The nanobody studied here covers a mixed surface on a Nudix hydrolase domain-containing protein from Enterococcus. Strands bearing aromatic side chains run through the site, bordered by loops and a short helical stretch that supply charged and polar groups.

Target sequence: MTRSFPVQLTCMCLIRNQRNEVLIQDRQKKDWPGWTFPGGHVEATESMTEAVIREIKEETGLIIAPKLMGIAEWLNKSDGSRELCGIFLAQVTTEPTVMTEGRLFWLPEKELSQVKLAGTLSDVLPVFYGEKTQYFQDNRP

Starting nanobody sequence: DVQLQASGGGSVQAGGSLRLSCVASQNIFSTNAAGWYRQVPGSQRERVALISTSNTDYAGSVEGRFTISRDNAKNSIYLQMNNLKPEDSAVYYCRAQNRRTYWGQGTQVTVSS

The two are predicted to dock like this:
Amino acid sequence: MTRSFPVQLTCMCLIRNQRNEVLIQDRQKKDWPGWTFPGGHVEATESMTEAVIREIKEETGLIIAPKLMGIAEWLNKSDGSRELCGIFLAQVTTEPTVMTEGRLFWLPEKELSQVKLAGTLSDVLPVFYGEKTQYFQDNRP
Amino acid sequence: DVQLQASGGGSVQAGGSLRLSCVASQNIFSTNAAGWYRQVPGSQRERVALISTSNTDYAGSVEGRFTISRDNAKNSIYLQMNNLKPEDSAVYYCRAQNRRTYWGQGTQVTVSS
């Protein structure tokens, strides 16, 4: 039995502004379509924290000081893949400068539990809010 | 700067239909989130319907009766309101945002029983 297996390392960040709103990304990919939080993949030469800072700057122009709140994992692909996602929280005082055409919008935070979020993101919210440190979903057939 | 012009309000009897329109002075709806909110005097504006590039979302009180749509060629969004009820009476505001948030001036909907 090997001690290693492939994992997709990702990150995402719940970003708040000074108006009690959170930044939503309208994701149009076939995988995980819908309303989600900005984020992306972790590159081989960076930490998860470095990745989330880079991804948010690239997608929104925002410079964040993120706090790691926990992790989320999905084991649900027919190809046996696993995703490990760093779950981050950040507060900003500036507006996105570069990615409005990338389908970003502010949603009042009170609405977050009422709108339909992509995939299982609604079930990950307790990690974003510090109520749990981990989310795990096993949807293998 | 973006100007939003809402129209289509009016008076109808319960069970009737209305279609609201919101026209933007420049292209904002094709790549940005937009929506409709409503307000009764003395209350906060409440979400009615939101549309993003690939998704829509409705308040539970209007789901199945209201439909938001977009026509990028006319720089417009719409709200089709069917089976109207007296509790739907309000001023309806369209909203759009890019780096800033823009509101229309509102259009009154009055539903009589």

Residues are numbered sequentially along each chain, without an antibody numbering scheme. All structures and effects described here come from computation, and none has been checked by experiment.

In the starting design, CDR2 lies against the target's Asp26 and Trp35, while the binder's Ala33 in CDR1 and Gln97 in CDR3 rest on the target's Phe105. The framework residue Arg47 forms a salt bridge with the target's Glu111. Each round modifies the incumbent, the best design so far, and is judged against it.

The first round introduces D57E in CDR2, which is predicted to be strongly deleterious. The binder's Asp57 packs against the target's Trp35 and Val115 and hydrogen bonds to the backbone of Lys116, whereas the glutamate variant cannot be placed reliably on the target. The charge is conserved, so the extra methylene probably carries the carboxylate beyond its partner or crowds the site.

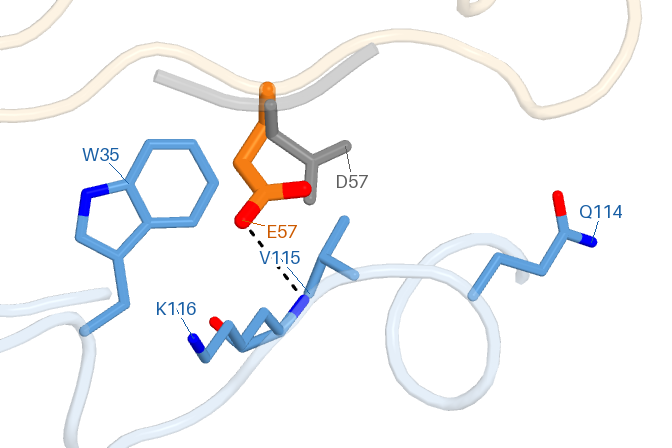
D57E beside the target's Trp35, Val115 and Lys116, with the old side chain in gray, the new one in orange and target residues in blue. The close-ups each come from a single predicted structure, whose polar contacts are dashed; the description keeps to bonds found in a majority of the models.

In round two, T31G in CDR1 is predicted to be neutral, and the incumbent stays. The binder's Thr31 only grazes the target's Thr100, Glu101 and Arg103, and glycine still brushes Arg103. A side chain so lightly engaged apparently costs little to remove.

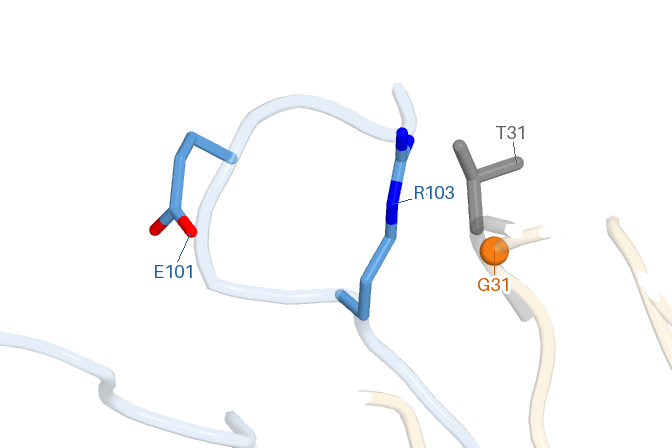
T31G near the target's Glu101 and Arg103.

Round three combines N55V and D57I, giving what is expected to be a much weaker binder. In the incumbent, Asn55 hydrogen bonds to the target's Asp26 and lies against Trp35, while Asp57 engages the backbone of Lys116. Neither hydrocarbon replacement can make a side-chain hydrogen bond, which may explain why no dependable binding arrangement emerges, although their effects cannot be separated.

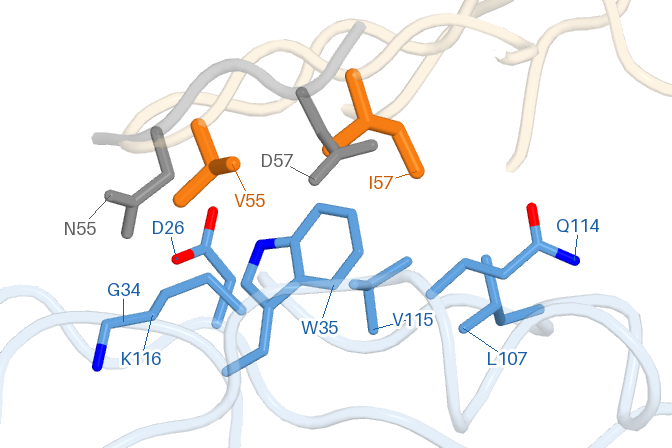
N55V and D57I with the target's Asp26, Trp35, Val115 and Lys116.

The CDR3 substitution R99Q, in round four, is predicted to be beneficial and yields a new incumbent. The binder's Arg99 skims the target's Glu95, Pro96 and Thr97, and glutamine keeps these light contacts while also brushing the target's Met99. So small a change hardly explains the gain. A shorter, uncharged side chain may sit more easily on this loop, particularly as the arginine forms no salt bridge with the nearby glutamate.

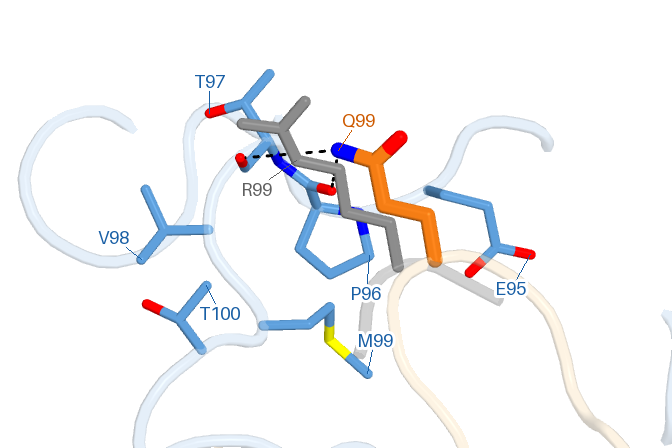
R99Q along the target loop containing Glu95, Pro96, Thr97 and Met99.

With S52R and N98T together, round five is predicted to be strongly deleterious, and the variant has no well-defined position on the target. The binder's Ser52 hydrogen bonds to and packs against the target's Asp26 and Trp35, whereas Asn98 in CDR3 only grazes the target's Met99. Arginine could in principle pair with the aspartate but probably lacks room here, though a contribution from N98T cannot be excluded.

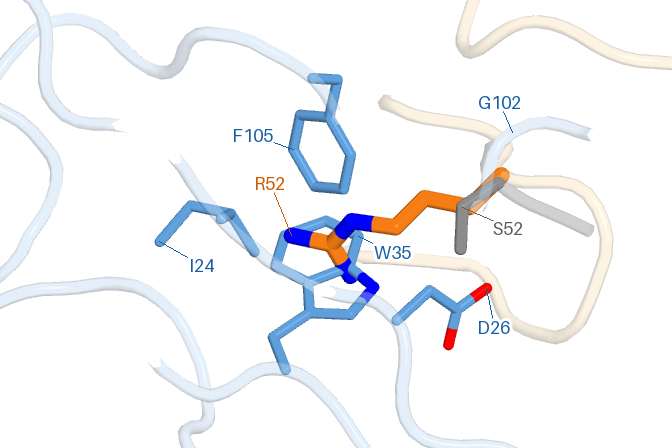
S52R, laid onto the earlier design's pose, among the target's Asp26, Trp35 and Phe105.

Round six pairs S52T with D57P, and a much weaker binder is expected. Neither residue's contacts around the target's Trp35 can be followed, because the placement of the nanobody becomes uncertain. Threonine retains the hydroxyl but adds a methyl branch, while proline removes the carboxylate that binds the target's Lys116 backbone and constrains CDR2. Either could be responsible.

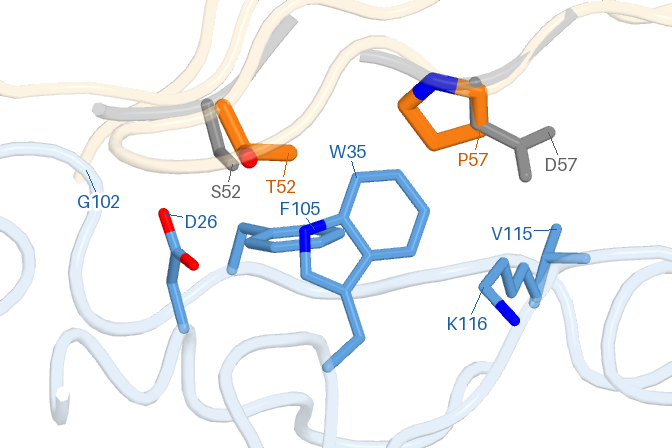
S52T and D57P, laid onto the earlier design's pose, with the target's Asp26, Trp35, Val115 and Lys116.

In round seven, L50M and R95E are jointly predicted to be strongly deleterious, again without a trustworthy model of the complex. The binder's Leu50 in CDR2 packs on the target's Trp35, and its Arg95 in CDR3 forms a salt bridge with the target's Glu21. The charge reversal would set two acids near each other, and flexible methionine may fit the indole less well, but neither effect is isolated.

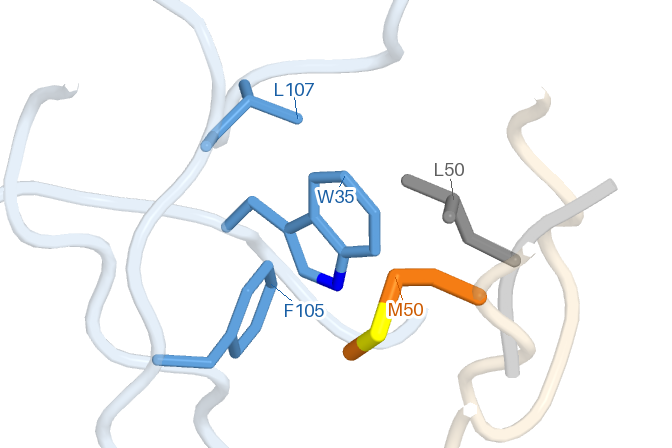
L50M beside the target's Trp35, Phe105 and Leu107.

Round eight introduces T53I and D57N in CDR2, a combination predicted to be deleterious. Isoleucine keeps the binder's backbone hydrogen bond to the target's Asp26 and the packing on Gln28, but replaces Thr53's hydrogen bond to the Gly102 backbone with packing alone. Asparagine preserves the contacts of Asp57, so its shape seems acceptable. The decline may reflect the lost hydrogen bond, the lost negative charge near the target's Lys116, or both.

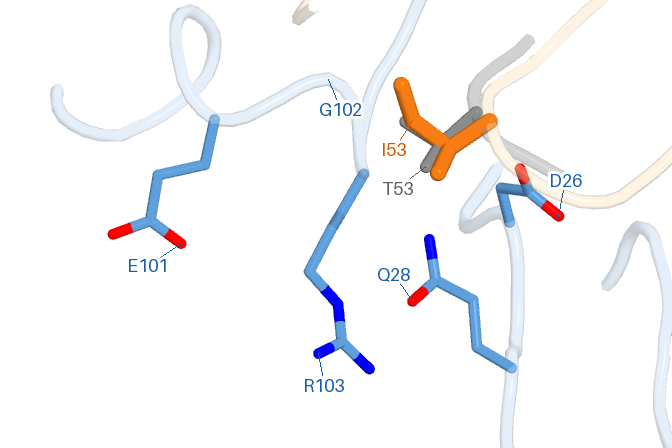
T53I near the target's Asp26, Gln28 and Gly102.

Round nine brings T53Q and Q97W, which are predicted to be strongly beneficial and are both carried forward. The binder's Gln53 retains the contacts with the target's Asp26 and Gln28 but gives up the hydrogen bond to Gly102, so that bond appears dispensable. In CDR3, Trp97 packs on the target's Phe105 and Trp106 and hydrogen bonds to the Trp106 backbone, just as glutamine does. Its broad indole plausibly covers this aromatic patch better, although the gain belongs to the pair.

The surrounding interface also shifts. The binder's Thr31 and Asn32 engage the target's Arg103, and Asn55 takes over from Asp57 in bonding to the Lys116 backbone. Meanwhile, the binder's Ser52 and Ser54 stop packing on the target's Asp26 and Gln28, respectively.

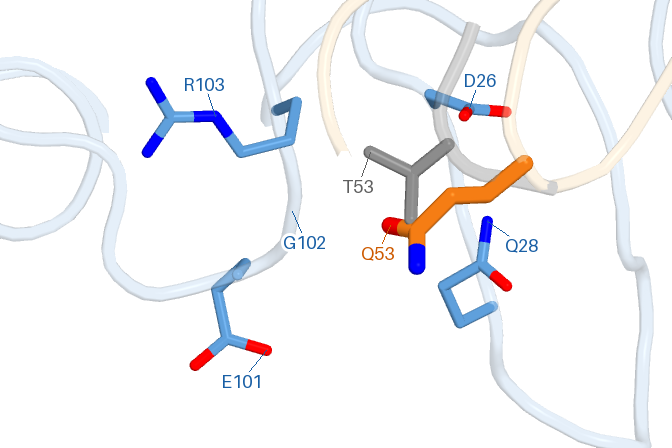
T53Q with the target's Asp26, Gln28, Gly102 and Arg103.

S52W, the sole substitution in round ten, is expected to give a much weaker binder. Serine's hydrogen bonds to the target's Asp26 and Trp35 give way to a complex with no reliable arrangement. Together with the arginine and threonine variants, this suggests a tight polar site suited to a small hydroxyl, although only tryptophan is tested alone.

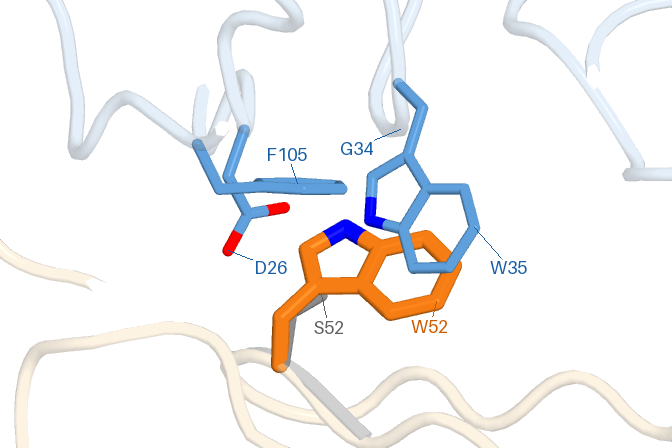
S52W, laid onto the earlier design's pose, against the target's Asp26, Gly34, Trp35 and Phe105.

In round eleven, T101Y in CDR3 is predicted to be strongly deleterious. The binder's Thr101 is in slight contact with the target's Arg19 and Trp106, whereas tyrosine packs against Arg19. Elsewhere, the binder's Gln53 and Asp57 gain hydrogen bonds to the target's Gln28 and Lys116 backbone, while Asn32 loses its bond to Arg103 and Gln99 its packing on the target's Thr97. These mixed changes do not account for so large a decline.

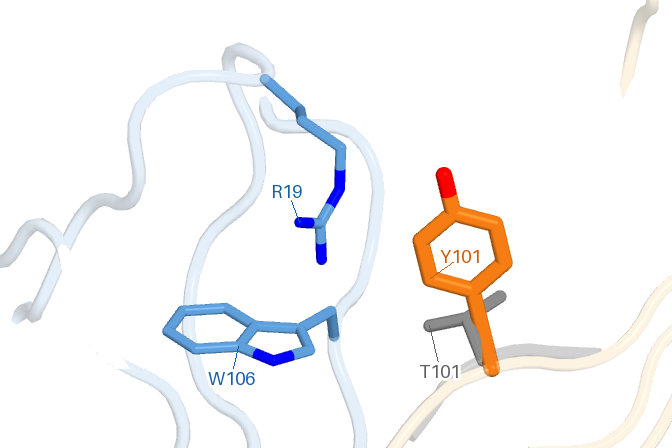
T101Y beside the target's Arg19 and Trp106.

Round twelve combines A33V and Q99I, and the variant, expected to be a stronger binder, becomes the incumbent. The binder's Val33 keeps alanine's contact with the target's Phe105 and also reaches Trp35. Its Gln99 has by now settled on the target's Thr97 and Met99, whereas Ile99 packs against Glu95, Pro96, Met99 and Trp106. Both substitutions plausibly improve nonpolar packing, in unknown proportions.

The binder's Ser54 also gains a hydrogen bond to the target's Arg27 backbone and returns to Gln28, and Asp57 recovers its bond to Lys116. The predicted improvement comes despite the loss of Asn32's bond to the target's Arg103 and of the binder's Arg95 salt bridge to Glu21, so neither seems essential.

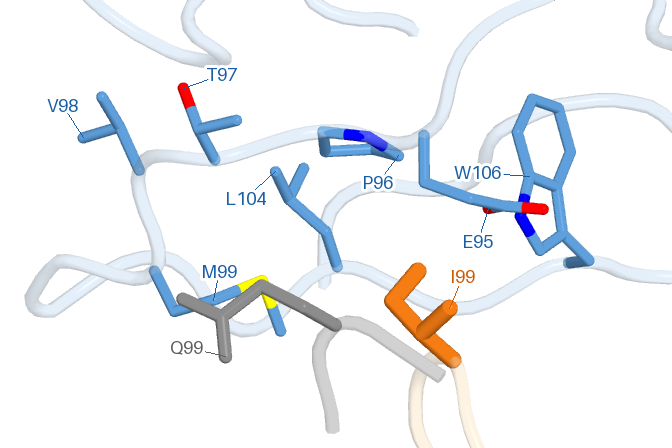
Q99I among the target's Glu95, Pro96, Met99 and Trp106.

T31E, in round thirteen, is predicted to be neutral and is not retained. The binder's Thr31 lies lightly against the target's Arg103, but glutamate forms no salt bridge there and instead bonds backbone to backbone with Gly102. The binder's Asn98 and Ile99 both lose their packing on the target's Met99. As with glycine, the side chain at position 31 seems to matter little.

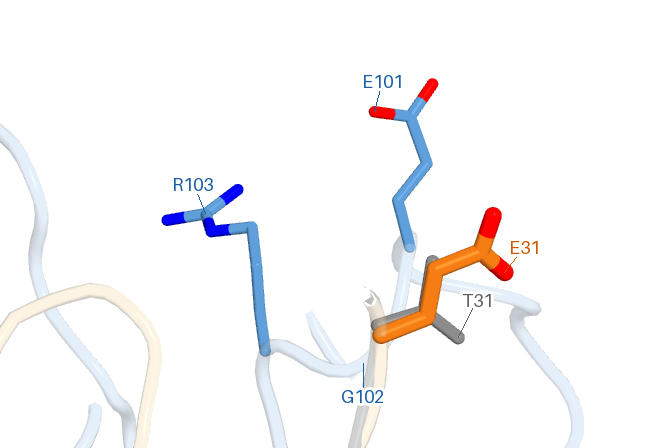
T31E near the target's Glu101, Gly102 and Arg103.

Round fourteen introduces Q53Y and I99F, with no appreciable change in predicted binding, so the incumbent stands. The binder's Tyr53 keeps the contacts with the target's Asp26 and Gln28 and adds packing and a hydrogen bond to Arg103. Its Phe99 stays on the target's Pro96 and Trp106 but trades Glu95 and Met99 for Leu104, and Asn98 also leaves Met99. Both rings may simply be tolerated, or a gain at one position may offset a loss at the other.

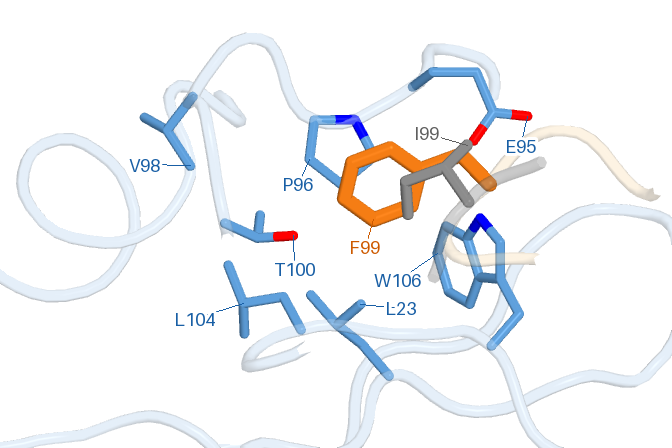
I99F with the target's Glu95, Pro96, Leu104 and Trp106.

In round fifteen, the CDR2 substitutions T56M and D57V are predicted to be strongly deleterious. The binder's Thr56 grazes the target's Lys116, whereas methionine finds no lasting contact. Val57 still packs on the target's Trp35 and Val115 but cannot hydrogen bond to the Lys116 backbone. The binder's Leu50 also loses Trp35, and Ser54 loses Arg27 and Gln28. The missing carboxylate may loosen the loop more broadly, although T56M could share responsibility.

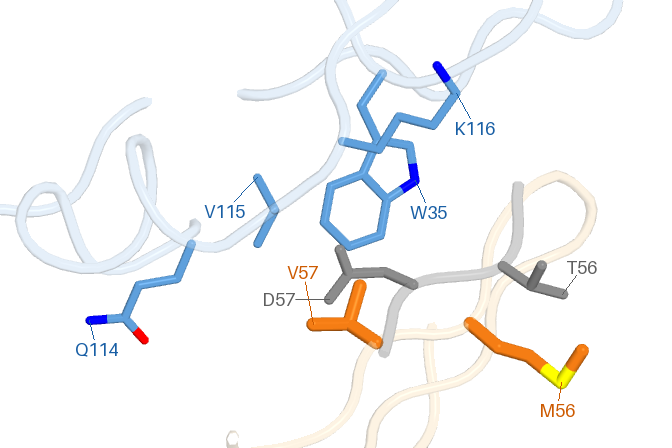
T56M and D57V beside the target's Trp35, Val115 and Lys116.

The best design overall is that of round twelve, which differs from the start by A33V, T53Q, Q97W and R99I. Its interface is modelled with confidence, and it is expected to be a much stronger binder than the starting nanobody.

Final nanobody sequence: DVQLQASGGGSVQAGGSLRLSCVASQNIFSTNVAGWYRQVPGSQRERVALISQSNTDYAGSVEGRFTISRDNAKNSIYLQMNNLKPEDSAVYYCRAWNIRTYWGQGTQVTVSS

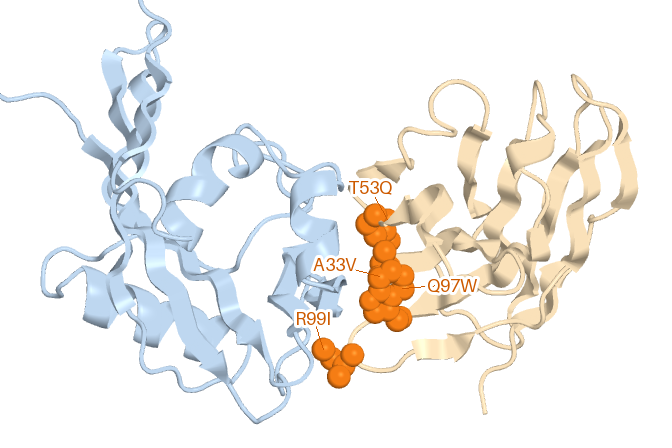
The final complex, with the target in pale blue, the binder in pale orange and the side chains that differ from the start as orange spheres.

The predictions favor a binder that combines a compact polar CDR2 with nonpolar packing from CDR1 and CDR3. Serine at position 52 and aspartate at 57 are the residues most worth preserving, the first bonding to the target's Asp26 and Trp35 and the second to its Lys116 backbone. The binder's Leu50, Ser54 and Asn55 complete this region, and Arg47 pairs with the target's Glu111. The favored design also places a small branched side chain at 33 against the target's Trp35 and Phe105, tryptophan at 97 on Phe105, and an uncharged, hydrophobic residue at 99 against Pro96 and Trp106.

Position 31 appears permissive, and position 53, which keeps its backbone bond to the target's Asp26 in every variant tried there, accommodates glutamine and possibly tyrosine. The predictions argue against enlarging residue 52, lengthening residue 57 or removing its polarity, and placing tyrosine at 101.